Scientist: A lone phenylalanine is the only aromatic residue in this mostly helical site on a flagellar basal-body/hook protein C-terminal domain-containing protein from Oceanospirillales.

The target is: MNLGSTSGSTFSIATAGIQQSTDQVKQAAQQVVEATTARPAQGTVEVTDALIKLKEGEQGVAANAKVLEAADKQIGTLLDIEA

The starting minibinder, with two helices, is: MKSSEKLKLKEKVLKIRKKLRKTVIRKPLGEVSEVASRIEQRLSSPGGGPPPALTKLALKPVKKVFQLITNVNNALIKENEEMKKEIEELKKKS

Backbone model:
Amino acid sequence: MNLGSTSGSTFSIATAGIQQSTDQVKQAAQQVVEATTARPAQGTVEVTDALIKLKEGEQGVAANAKVLEAADKQIGTLLDIEA
Amino acid sequence: MKSSEKLKLKEKVLKIRKKLRKTVIRKPLGEVSEVASRIEQRLSSPGGGPPPALTKLALKPVKKVFQLITNVNNALIKENEEMKKEIEELKKKS
């Protein structure tokens, strides 16, 4: 197993997850903007649904940041050991 | 582990981390910043739209995401600089 390949895959998964979760945040934020500019204005339920999606995206970013940190720690451990 | 093998491994890891930061972390950072600006612009515009309080509630999660990604970006920059120093020191010993 190639160290760089294994570490690169974990980093790629974590960073792709950050990108995907950020896309969710972007889409939910656009829903809030659209809900607040629509005629007639959308109700509290529609804005609340968008805010829930924003929170889910935020949690996804946080989770994937932790995965990235763990992957980076694994690389550091492997570089510090003999054989 | 031989010093030359350790050096090559550290250089490979640094190259991968720089590429990932540049191509995959910085783009989401820019996208979240743009979204935060659009929400702030909506809050600043006078108009007959829905109450600003509901729109304002979206700012906190978006700004928190911006901060989380910024923290990851800064950590990678710091770690890349530290690994760069380690590589330089290993080259001096050879």

Colleague: Every structure here, and every gain, loss or unchanged result, is computed rather than measured.

Scientist: What does V32Q/V35D/G49Y do to the binder?

Colleague: Predicted affinity falls. The first-helix valines originally meet target Thr22 and Lys26, while loop residue Gly49 has no steady partner. The mutant cannot be placed reliably, so blaming lost hydrophobic packing is only an inference.

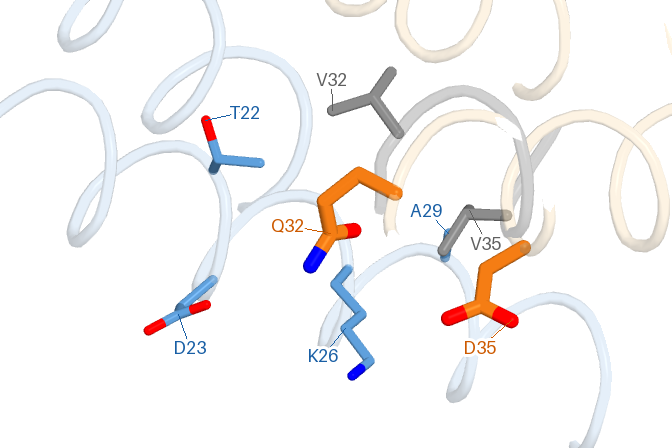
V32Q and V35D are overlaid on the earlier pose near target Thr22 and Lys26, with old side chains gray, new ones orange and target residues blue. The close-ups each come from a single predicted structure, whose polar contacts are dashed; only those that persist from model to model count as bonds in the text.

Scientist: And P61I, in the second helix?

Colleague: Predicted affinity rises sharply, making this the running best. Pro61 touches target Leu54; isoleucine keeps that contact and reaches target Glu58 too. Replacing proline also restores a backbone hydrogen-bond donor, which may steady the helix.

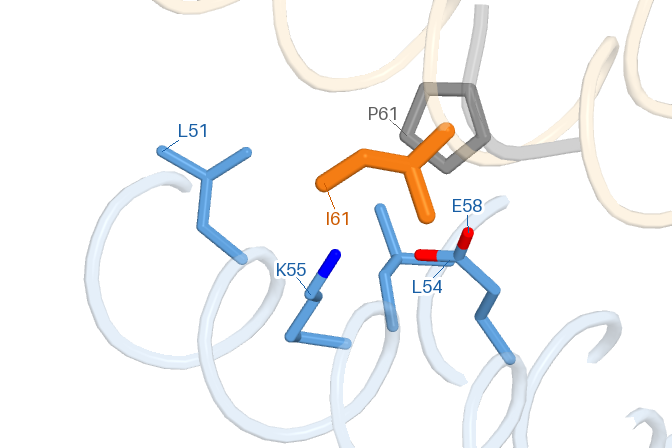
P61I is shown with target Leu54 and Glu58.

Scientist: What about L9R/V32T, in the first helix?

Colleague: The modelled interface deteriorates badly. Leu9 lies against target Leu3 and Leu79; arginine keeps only the latter and forms a salt bridge with target Glu82. Position 32 grazes target Thr22 either way, while binder Val35 loses target Lys26. Neither substitution can be blamed alone.

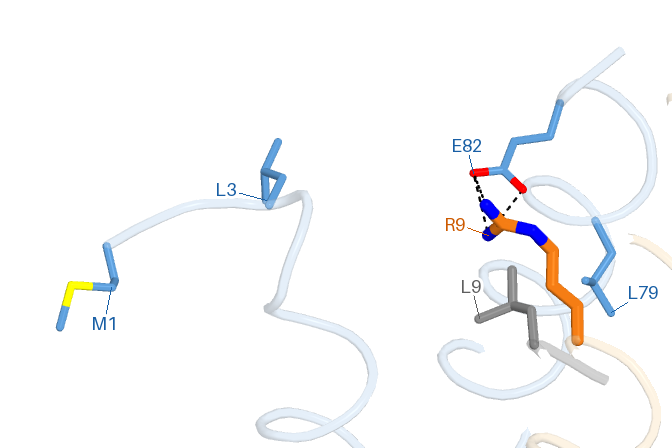
L9R is shown with target Leu3, Leu79 and Glu82.

Scientist: How does R17Y/P51D fare?

Colleague: Predicted affinity falls steeply. First-helix Arg17 has a salt bridge to target Asp72, which tyrosine cannot make, and loop residue Pro51 brushes target Thr44. The mutant's pose is too uncertain to reveal new contacts.

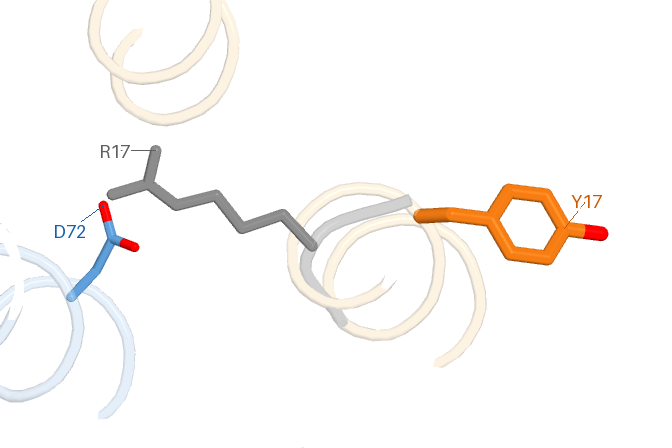
R17Y is overlaid on the earlier pose beside target Asp72.

Scientist: What comes of I16M/E79K?

Colleague: The modelled interface improves, and both are carried forward. In the first helix, Ile16 has no steady partner, whereas flexible methionine reaches target Phe11. In the second, lysine turns Glu79's repulsion from target Asp72 into a salt bridge. Either could contribute.

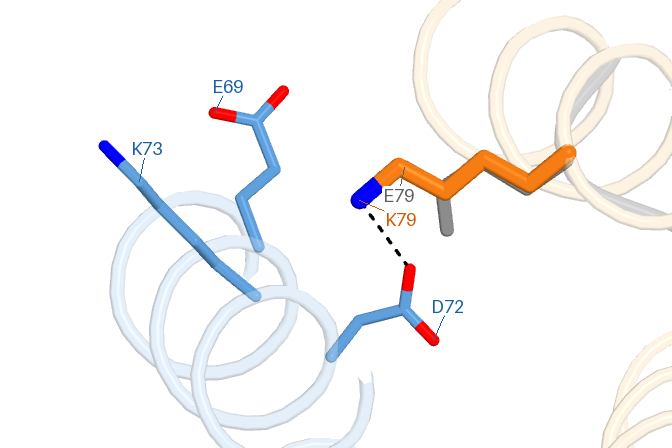
E79K is shown with target Glu69, Asp72 and Lys73.

Scientist: And P28L/P52K/T55L?

Colleague: Predicted affinity rises, so all three join the running best. First-helix Pro28 touches only target Thr22, while leucine also covers target Ile18 and Gln19. In the second helix, Leu55 rests on target Val33 and Thr36, where threonine made only glancing contacts, and position 52 remains unpartnered. Fuller packing and fewer helical prolines are plausible causes, but they cannot be separated.

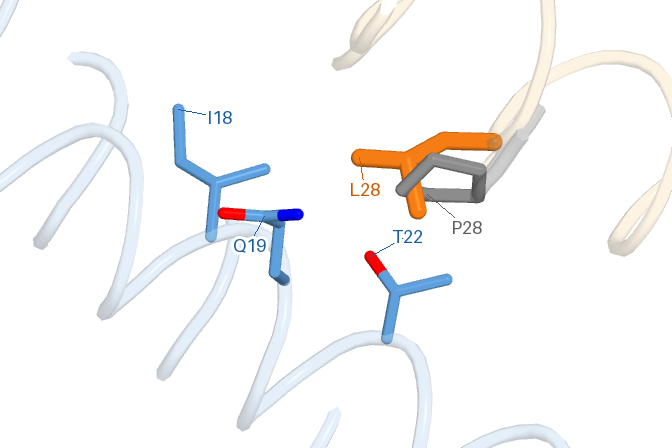
P28L is shown with target Ile18, Gln19 and Thr22.

Scientist: What does L9R do by itself?

Colleague: Predicted affinity holds steady, and Leu9 stays. Both side chains contact target Leu79, arginine presumably through its aliphatic stem. This casts suspicion on V32T in the earlier pair, although the background has since changed.

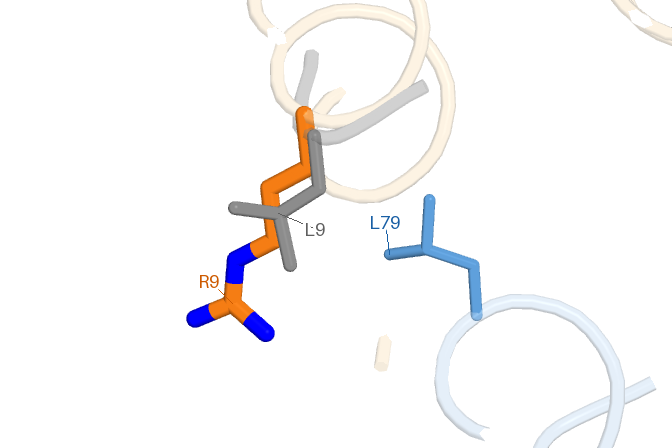
L9R is shown beside target Leu79.

Scientist: And N71D, in the second helix?

Colleague: The modelled interface is essentially unchanged, so Asn71 remains. Neither side chain has a lasting target contact, which probably explains why the added charge is tolerated.

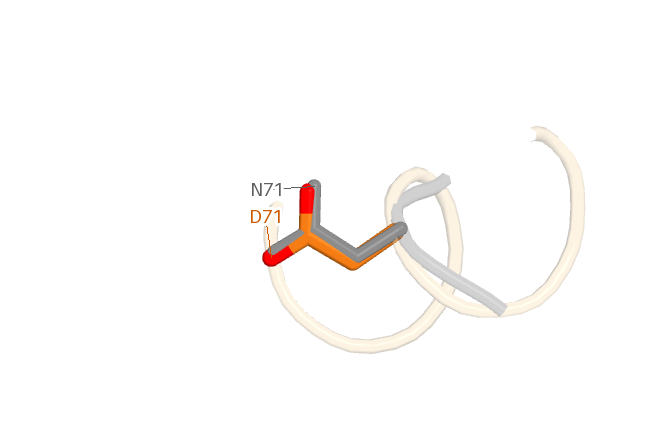
N71D is shown with no target residue near enough to draw.

Scientist: How about R42Q, in the first helix?

Colleague: It leaves predicted affinity level and is not kept. Glutamine lies against target Val33 and Thr37 just as arginine does, suggesting that this contact needs no positive charge.

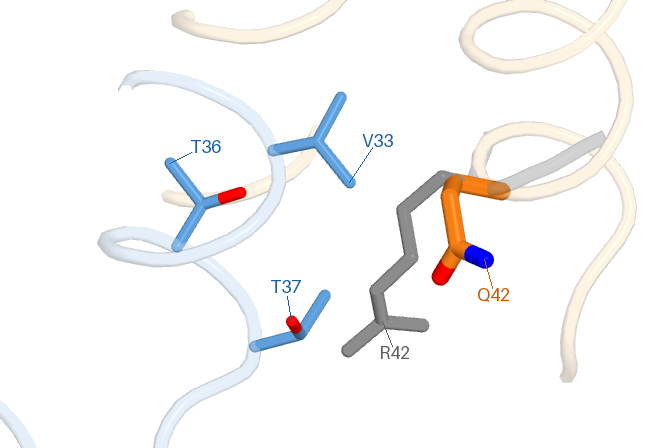
R42Q is shown with target Val33, Thr36 and Thr37.

Scientist: What happens with R17Y/P50E/A75M?

Colleague: The modelled interface neither improves nor deteriorates, and the running best stands. Tyr17 trades the salt bridge to target Asp72 for a hydrogen bond and leans on target Phe11. Second-helix Met75 meets target Glu69 and Asp72, where alanine scarcely reached the former. Loop position 50 stays unengaged. New packing may offset the lost charge pair.

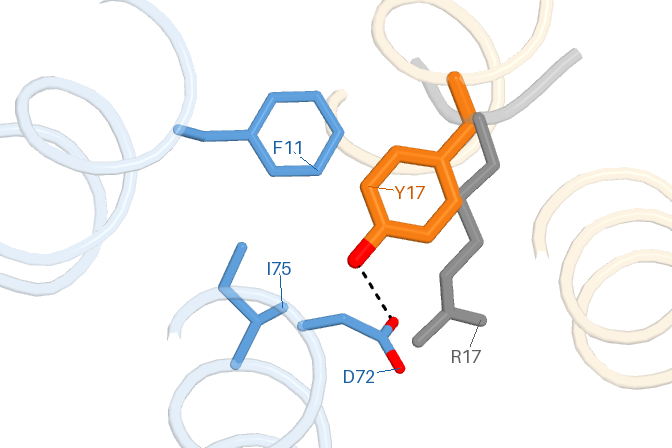
R17Y is shown with target Phe11, Asp72 and Ile75.

Scientist: And K12M/L20M/E31A, all in the first helix?

Colleague: There is no clear shift in predicted affinity, and none is adopted. Met12 loses lysine's contact with target Leu3, while Met20 preserves leucine's packing against target Phe11 and Thr15. Ala31 gives up a salt bridge to target Lys26 but also removes a like charge near target Asp23, so those effects may cancel.

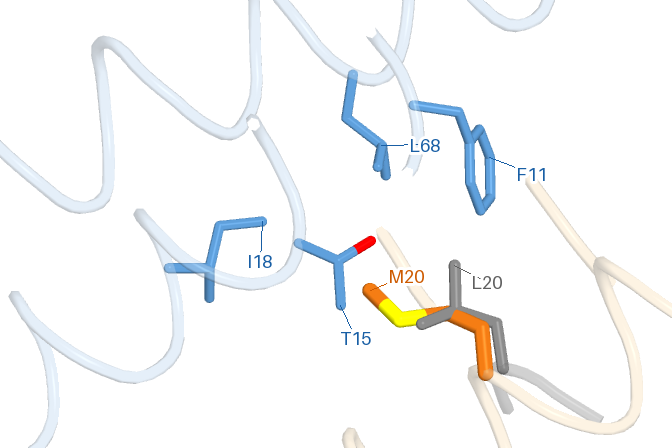
L20M is shown with target Phe11, Thr15, Ile18 and Leu68.

Scientist: What about K12R?

Colleague: Predicted affinity stays about the same, so Lys12 is retained. Arginine keeps the charge but drops the contact with target Leu3, which therefore seems dispensable.

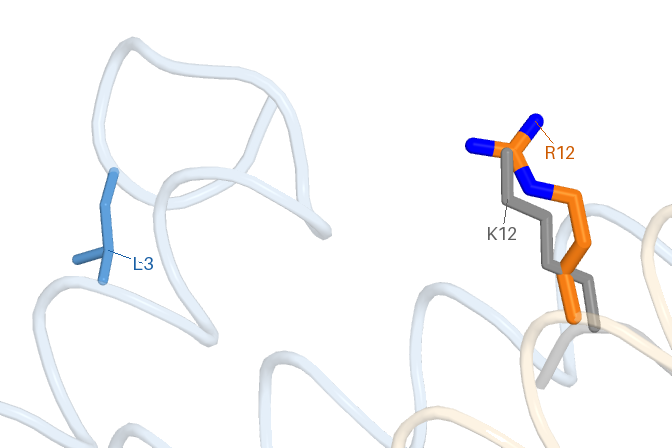
K12R is shown with target Leu3.

Scientist: How does R17Y/P51D fare on the present running best?

Colleague: The modelled interface deteriorates. Tyr17 again exchanges the salt bridge for a hydrogen bond to target Asp72 and contact with target Phe11. Asp51 presses against target Thr36, which proline only skimmed. Since R17Y is tolerated in other company, P51D is suspect, perhaps for loosening the loop, though that company may have masked a cost of tyrosine.

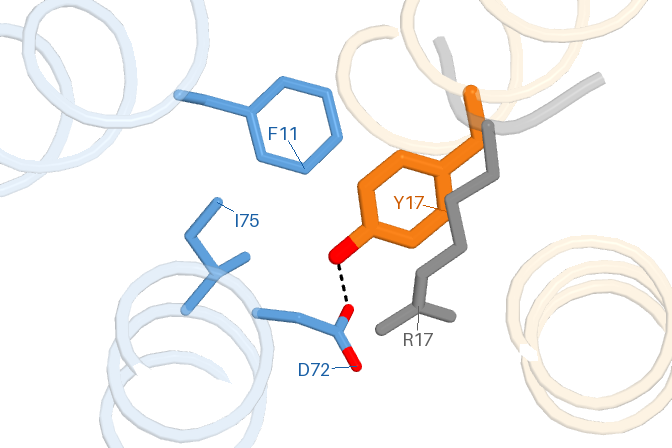
R17Y is shown near target Phe11, Asp72 and Ile75.

Scientist: And K79S?

Colleague: Predicted affinity falls. In the running best, Lys79 only just reaches target Asp72 and Lys73, whereas serine hydrogen-bonds to that aspartate. The contacts do not readily explain the loss; lysine may offer longer-range attraction or better helix stability.

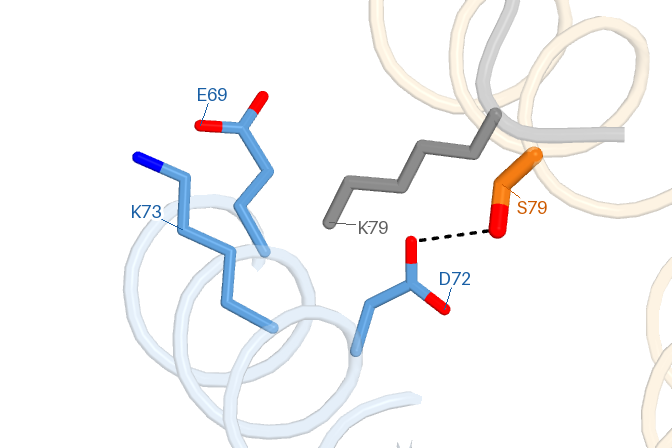
K79S is shown with target Glu69, Asp72 and Lys73.

Scientist: What does L28Y do?

Colleague: With tyrosine, the modelled interface deteriorates. It keeps target Thr22 and gains a hydrogen bond to target Asp23, but abandons leucine's contacts with target Ile18 and Gln19. Binder Val24 also loses target Thr15. The ring apparently fits this patch less well than leucine.

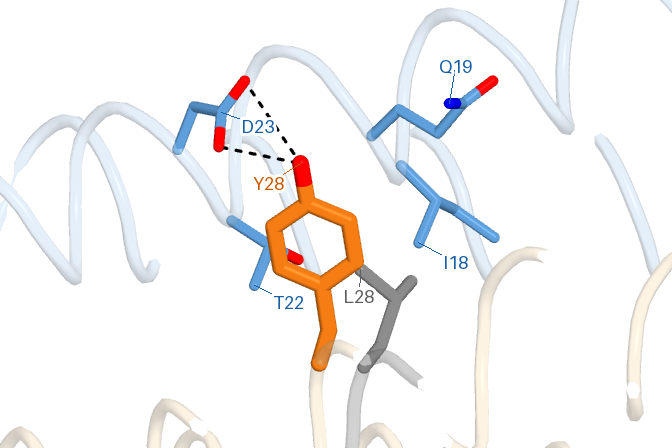
L28Y is shown with target Ile18, Gln19, Thr22 and Asp23.

Scientist: And L68I, in the second helix?

Colleague: Predicted affinity is effectively unchanged, and Leu68 stays. Both isomers sit against target Val61 and Ala62, so this hydrophobic patch seems to accept either branching pattern.

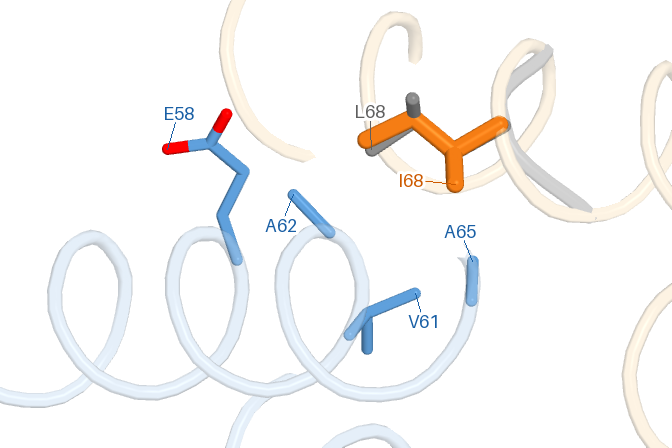
L68I is shown with target Val61 and Ala62.

Scientist: Which design is best overall?

Colleague: The one carrying I16M/P28L/P52K/T55L/P61I/E79K. Its predicted affinity is far above the start's, and its interface is modelled with confidence.

Its sequence is: MKSSEKLKLKEKVLKMRKKLRKTVIRKLLGEVSEVASRIEQRLSSPGGGPPKALLKLALKIVKKVFQLITNVNNALIKKNEEMKKEIEELKKKS

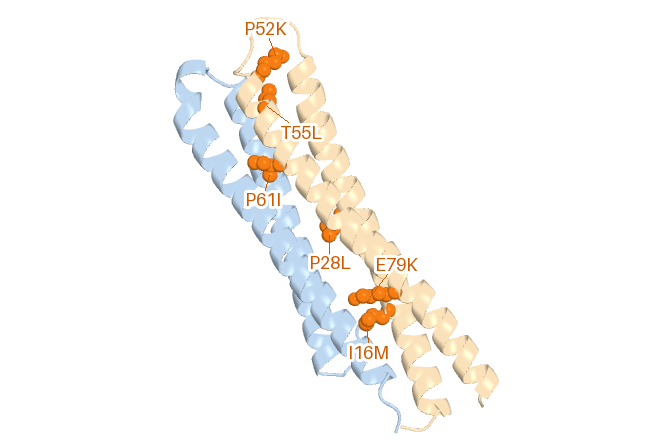
The whole final complex has the target in pale blue, the binder in pale orange and the substituted side chains as orange spheres.

Scientist: So what does this target want from a binder?

Colleague: The predictions favor a long aliphatic face across two helices. The clearest single gain is isoleucine replacing proline at binder position 61, against target Leu54 and Glu58. They also favor Met16 on target Phe11, Leu28 on target Ile18 and Thr22, and Leu55 on target Val33, although each arrives with other substitutions. Binder Leu20, Val35, Val65 and Leu68 extend that face. Near target Asp72, binder position 79 does best with lysine, and Arg17 supplies a salt bridge.

The models disfavor tyrosine at binder position 28 and serine at 79, despite their new hydrogen bonds. Less certainly, they argue against polar replacements for binder Val32 and Val35, and against aspartate at loop position 51.